Residue-by-residue notes on a minibinder for a staphylococcal DUF1801 domain

The most distinctive feature of this site is a tryptophan on a target loop, a broad aromatic surface with lysines close by. A second tryptophan, near the target's C-terminus, marks another part of the site. The target is a DUF1801 domain-containing protein from Staphylococcus, and the binder is a 91-residue minibinder. Structures and outcomes alike are computed: treat every effect below as a plausible prediction from a structural model that nobody has tested at the bench.

Target sequence: MESTDVIVQKNGTFILGFSKAKPHFAVAPEKHTLDTFAKEIEKTGYQMTKMFMKIKWTDEVNYTLLYDIIDFNIHDKKDSRFFWRQ
Starting binder sequence: QKKELSEKEIKRRFKKLLRRIKNRILERYGWSDDLEVYFFVGPEDLSEAFRELFAQLEDEGDNEDKVQRFVQKFFRRYMKRVEEAEEEEEQ

Backbone model:
Amino acid sequence: MESTDVIVQKNGTFILGFSKAKPHFAVAPEKHTLDTFAKEIEKTGYQMTKMFMKIKWTDEVNYTLLYDIIDFNIHDKKDSRFFWRQ
Amino acid sequence: QKKELSEKEIKRRFKKLLRRIKNRILERYGWSDDLEVYFFVGPEDLSEAFRELFAQLEDEGDNEDKVQRFVQKFFRRYMKRVEEAEEEEEQ
């Protein structure tokens, strides 16, 4: 089974992207979602940029946060007609 | 404290992470016609190029337009391939 790098809804909207690097993996949920979850992300201690949340391979993965981010985007963008948020 | 994982181990952990997330999404949404979700598992060359794009843009940091444009370009190419395959089936 091939790895998944991007999650997309059938309506053609971007939900989430993943990438791997040597020290961490990065999560790209769009800037709006990072801003929405900024306090929750800060509680984890994960590095956050404008476009990415970075989780070191040595960190414990907070799956609850990841699932909440994904669920938020799926529902917030359920009626979207665009790949990106404006 | 700096532990450098081999590329093989990084790939293994990344696949396991994505599988766990995929299973959670399928468990929650796999039965709903209202919230249909695709996992992008496009052609290998497109998927690998997408990973390389993220790695490059991650190193560049906060270039929002560049990240969004590249992701959109690769996704549009993927959707074009899907549309072409559906047209061939109809003929």

The two tryptophans are W57 and W84. In the starting model, the binder's helix 1 ran past W57, F18, F25 and Y63 of the target, then on to Y67 and D71. Its strand 1 paired through the backbone with target residues V6, V8 and K10. Helix 2 sat near F52 and H24, and helix 3 near F14, F83 and W84. Each variant below was built on the template, meaning the best design up to that point.

The first variant carried F40L and V67Y. F40, in strand 1, paired with target V6 through the backbone and also touched its side chain; V67, in helix 3, leaned on F52. The pair is expected to enhance affinity, and both substitutions entered the template. L40 kept the V6 pairing and reached V8, while Y67 touched A28, M51 and F52. The larger aromatic ring at 67 probably helped by covering more of the target, though the two changes were not tested separately.

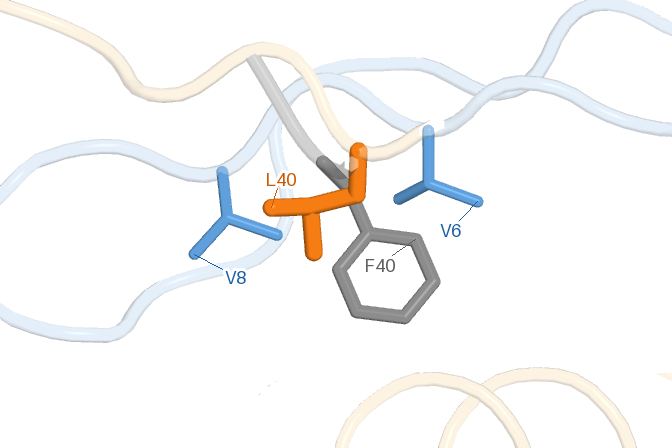
Close-up of F40L with target residues V6 and V8; the old side chain is gray, the new one orange and the target's residues blue. Here and below, any dashes link polar atoms that lie close in one sampled model; the discussion ignores those that don't recur across predictions.

Next came R13Y, Y67I and F75I together. R13, in helix 1, hydrogen-bonded to the backbone of W57 and lay against that residue; Y67 covered A28, M51 and F52; F75, in helix 3, touched V8 and F83. This variant is expected to reduce affinity, so the template stayed as it was. Y13 kept only the W57 packing, I67 had no steady partner, and I75 touched V6, F14 and F83 in a shifted pose. Losing the broad ring at 67 is one likely contributor among three.

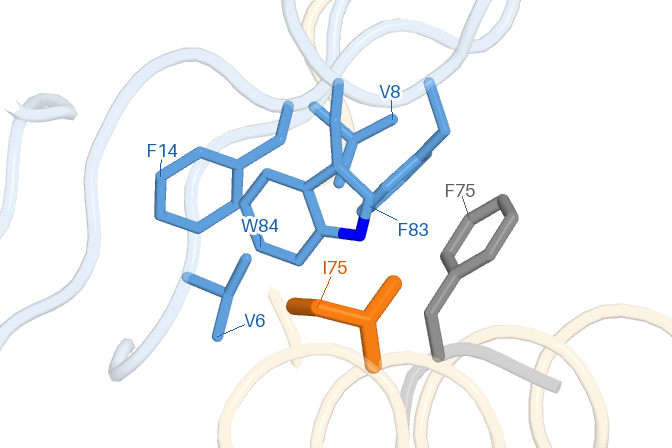
Close-up of F75I with target residues V6, V8, F14, F83 and W84.

E36Y changed a loop residue just before strand 1, where E36 shared a backbone hydrogen bond with K10. The substitution is expected to reduce affinity and was dropped. Y36 kept that bond and added side-chain contact with K10, so contacts alone do not explain the result. One possibility is that a negative charge beside a lysine was worth more than a ring.

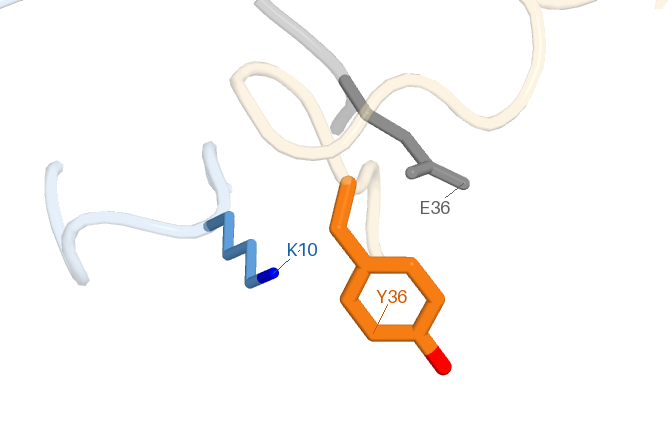
Close-up of E36Y with target residue K10.

I25K and E64D were tried together. I25, in helix 1, sat against I70, and E64, at the start of helix 3, touched M51. A large reduction in affinity is expected, and neither substitution was kept. Both new residues lacked steady target contacts, and nearby Y29 lost its contacts with D71 and H75. Putting a charged lysine where an aliphatic side chain had met isoleucine probably hurt, but the share due to E64D is unknown.

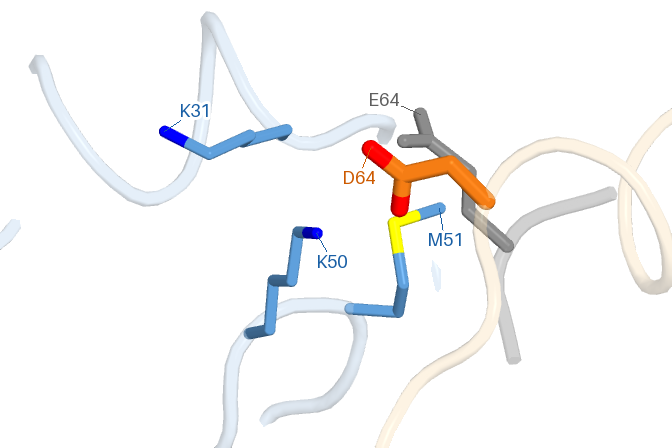
Close-up of E64D with target residues K31, K50 and M51.

Q68D stood alone. Q68, in helix 3, rested against W84. Affinity is expected to be reduced by this substitution, and the template kept its glutamine. D68 had no steady contact with the target, probably because aspartate is shorter, and its charge offers little to an aromatic surface.

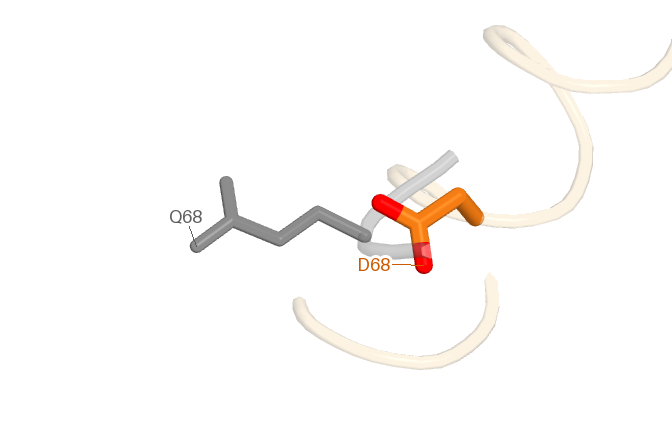
Close-up of Q68D, with the old binder laid onto the new pose and no target residue close enough to be drawn.

R51W and Q72R followed. R51, in helix 2, made only marginal contact with E2, whereas Q72, in helix 3, touched F83 and hydrogen-bonded to W84. Together they are expected to reduce affinity, and the template was unchanged. W51 gained contact with A21, but R72 kept only a trace of W84. The lost polar and packing contacts at 72 may have outweighed the new tryptophan's gain, though the pair cannot be separated.

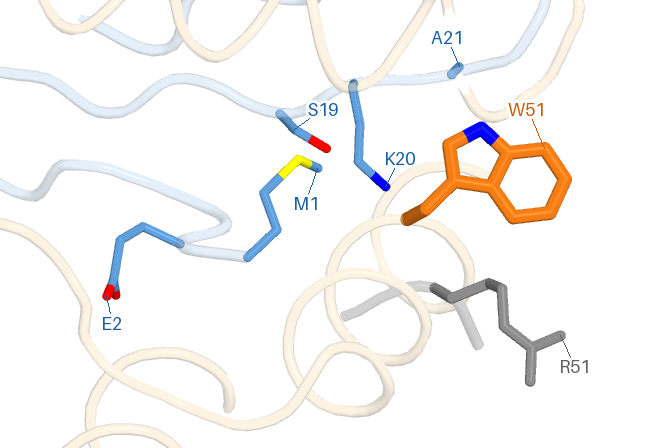
Close-up of R51W with target residues M1, E2, S19, K20 and A21.

F14I and R20A both altered helix 1. F14 was surrounded by F18, S19, K20, F25 and W57, and R20 lay against Y63. This combination is expected to reduce affinity greatly, so it was set aside. I14 reached only K20 and W57, while A20 still touched Y63. The smaller, non-aromatic side chain at 14 is the likelier problem, since it gave up contact with both phenylalanines.

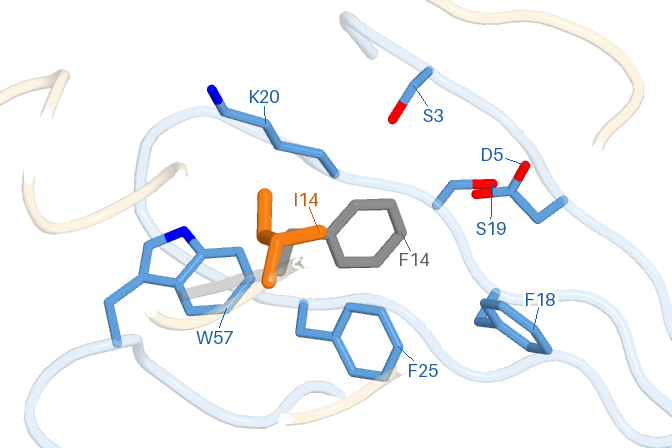
Close-up of F14I with target residues S3, D5, F18, S19, K20, F25 and W57.

With Y38P, the change fell in the middle of strand 1, where Y38 paired with V8 through the backbone and covered K10. The variant is expected to reduce affinity, and Y38 remained in the template. P38 touched V8 but lost the backbone pairing. That fits proline's chemistry: it lacks the backbone N–H that strand pairing commonly uses.

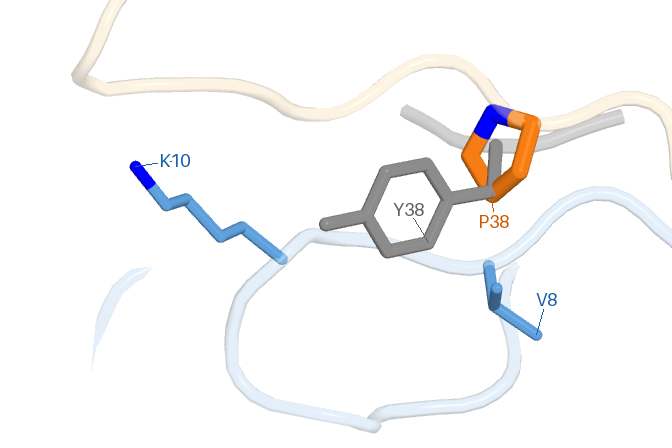
Close-up of Y38P with target residues V8 and K10.

E58Q and F75Q were introduced together. E58, in helix 2, only grazed H24, and F75 touched V8 and F83. Reduced affinity is expected here too, and neither substitution was carried forward. Q58 hydrogen-bonded to S19 and H24, and Q75 to W84, so extra hydrogen bonds did not bring a better prediction. Replacing a greasy ring with a polar chain at 75, with loss of the V8 contact, may be the reason.

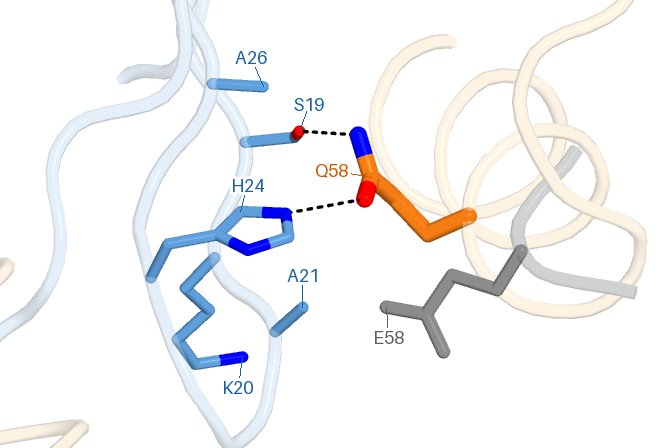
Close-up of E58Q, with the old binder laid onto the new pose and target residues S19, K20, A21, H24 and A26.

F54Y was a single substitution in helix 2, where F54 had touched S19 and F52. It is expected to enhance affinity, and Y54 joined the template. The tyrosine hydrogen-bonded to H24 and touched A21, H24 and A26 as well as the original two residues. The likely gain is a ring that still packs while its hydroxyl adds a polar contact.

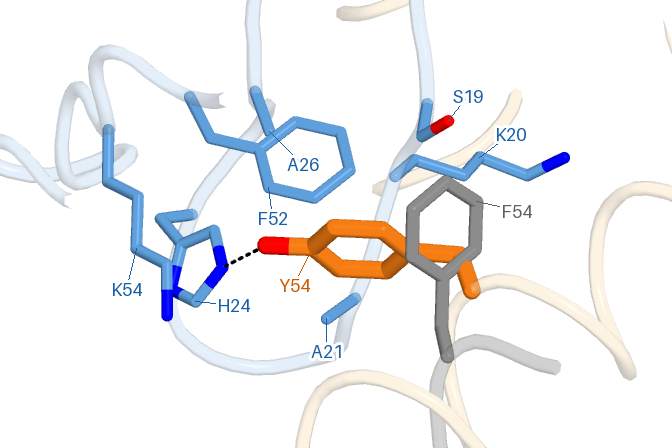
Close-up of F54Y with target residues S19, K20, A21, H24, A26, F52 and K54.

On that updated template, L35I was paired with E58Q. L35, in the loop before strand 1, touched I74 and K78; E58 now hydrogen-bonded to H24 and formed a salt bridge with K54. Affinity is expected to be essentially unchanged, and the template was not replaced. I35 kept I74 but lost K78, and Q58 kept a hydrogen bond to K54. Leucine and isoleucine are similar in size and greasiness, which may be why so little changed.

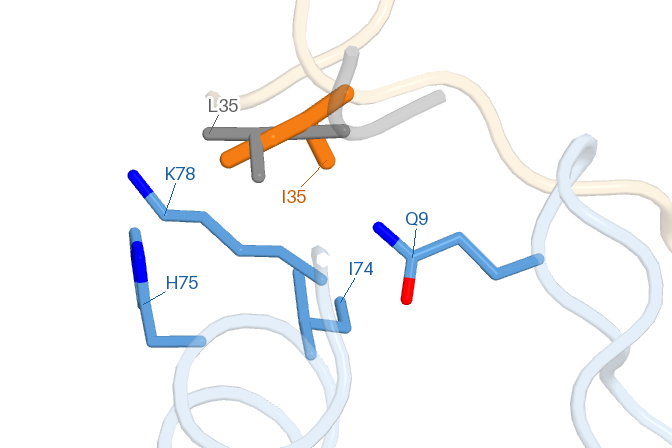
Close-up of L35I with target residues Q9, I74, H75 and K78.

R20N returned to helix 1, where R20 lay along Y63. No meaningful change in affinity is expected, and the arginine stayed. N20 still touched Y63 and hydrogen-bonded to it, and its backbone also bonded to Y67. The new polar contacts may have offset the shorter side chain.

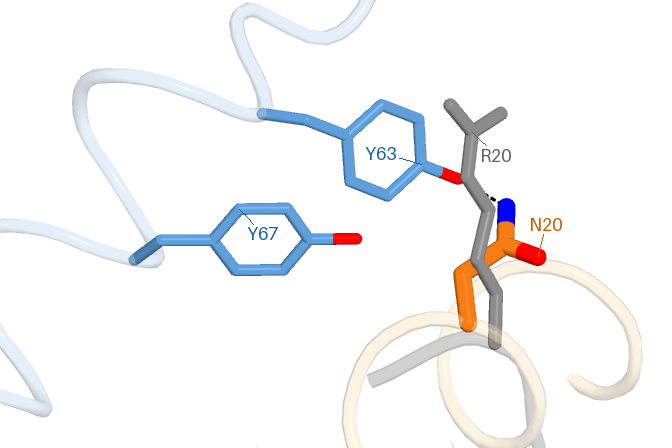
Close-up of R20N with target residues Y63 and Y67.

R24K, L35N and F39R were combined next. R24, in helix 1, touched Y67 and formed a salt bridge with D71; L35 sat against I74 and K78; F39, in strand 1, met T4 and I7. The trio is expected to reduce affinity and was not adopted. K24 kept Y67 but lost the salt bridge, while N35 and R39 barely reached the target. Polar replacements for two greasy side chains probably contributed, though no single change can be blamed.

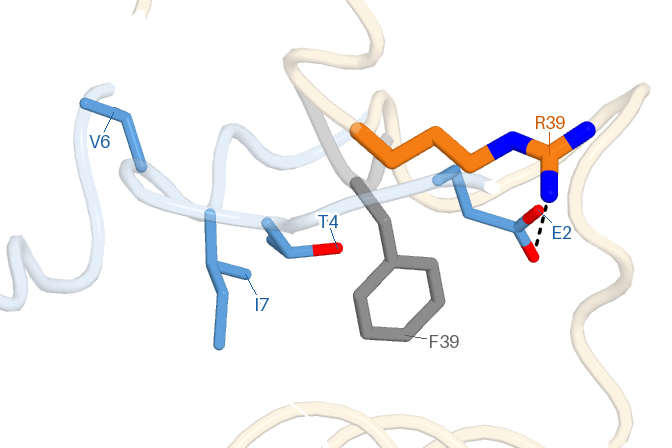
Close-up of F39R with target residues E2, T4, V6 and I7.

L17V, V41H and E58Q came as a set. L17, in helix 1, touched F25 and Y63; V41, in the loop after strand 1, only grazed S3 and T4; E58 bonded with H24 and K54. This variant is expected to enhance affinity, and all three substitutions entered the template. V17 kept both aromatic contacts, Q58 kept a hydrogen bond to K54, and H41 hydrogen-bonded to S3 and D5. The polar histidine beside an acidic residue is a plausible source of the gain, but the set was never split.

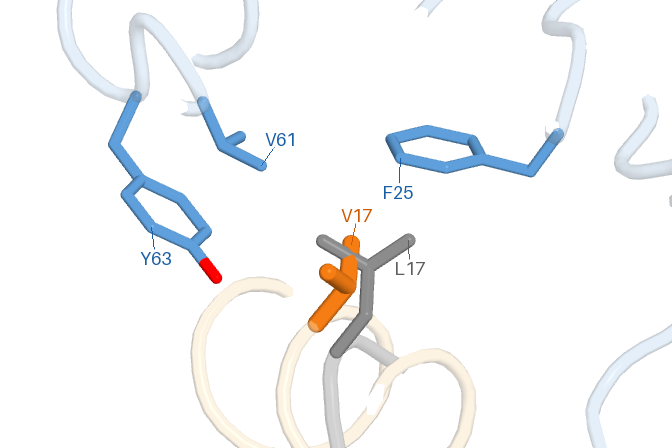
Close-up of L17V with target residues F25, V61 and Y63.

Y38T and Q68D were then tested together. Y38 paired with V8 and also covered K10, and Q68 rested on W84. Affinity is expected to be greatly reduced, so both were rejected. T38 paired with I7 instead, D68 still touched W84, and the whole pose shifted. Threonine's smaller side chain, which no longer covered V8 or K10, may have weakened this strand's hold.

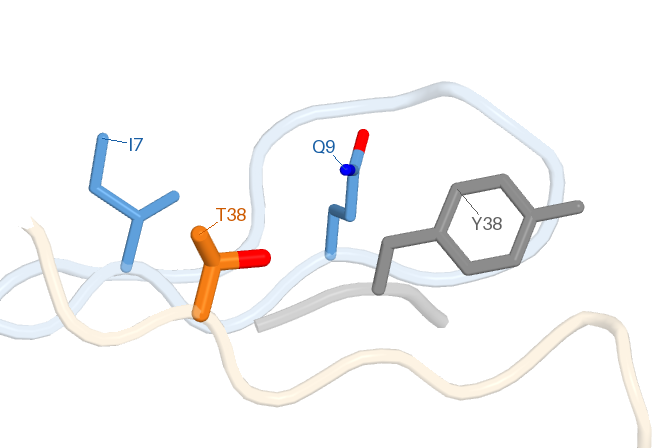
Close-up of Y38T, with the old binder laid onto the new pose and target residues I7 and Q9.

R20G, Q68D and Q72R made up another variant. R20 touched Y63, Q68 touched W84, and Q72 met F83 and hydrogen-bonded to W84. The combination is expected to reduce affinity greatly, and the template stood. G20 and R72 made only marginal contacts, D68 made no steady one, and the pose moved. Loss of side-chain contact at all three positions is the likely common thread.

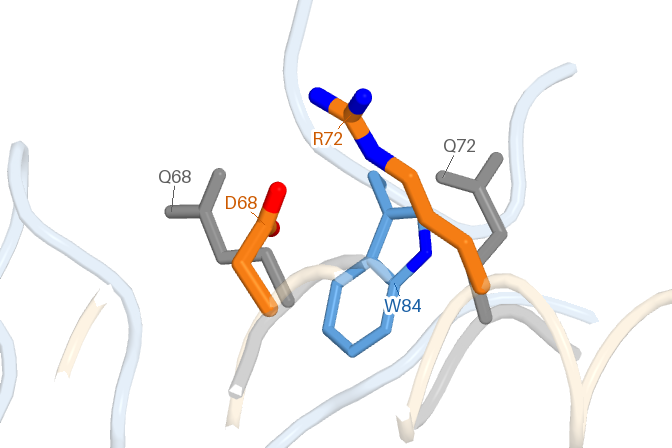
Close-up of Q72R and Q68D, with the old binder laid onto the new pose and target residue W84.

The overall best design is therefore the one with F40L, V67Y, F54Y, L17V, V41H and E58Q. It is predicted to bind far more strongly than the starting design.

Final binder sequence: QKKELSEKEIKRRFKKVLRRIKNRILERYGWSDDLEVYFLHGPEDLSEAFRELYAQLQDEGDNEDKYQRFVQKFFRRYMKRVEEAEEEEEQ

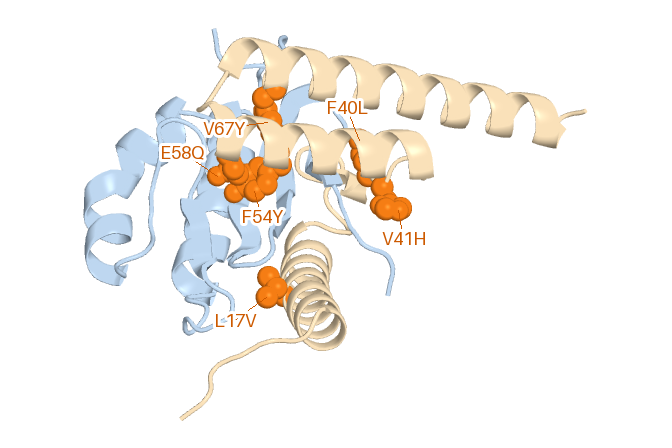
The whole final complex, with the target pale blue, the binder pale orange and the side chains that differ from the start shown as orange spheres.

So what does this target want? The predictions favor a greasy, partly aromatic helix 1, with F14 against W57, F18 and F25, and I25 against I70. Both positions fared badly when changed, though always alongside another edit. R24 and R28 suit the acidic D71. Position 20 is more forgiving: asparagine did as well as arginine, while alanine and glycine appeared only in poor combinations.

Strand 1 should keep its backbone pairing, with Y38 opposite V8; avoid proline there. Keep E36 near K10, and a greasy residue at 35. In helix 2, tyrosine at 54 is the clearest single gain, combining ring contact with a hydrogen bond to H24. Histidine at 41 and glutamine at 58 are promising but unproven alone.

In helix 3, the predictions favor tyrosine at 67, phenylalanine at 75 and glutamines at 68 and 72 beside W84. Aspartate at 68 is the best-supported thing to avoid, having done poorly alone and in both combinations. More generally, count what a substitution gives up as well as what it gains, because several variants made new contacts and were still predicted to bind less well.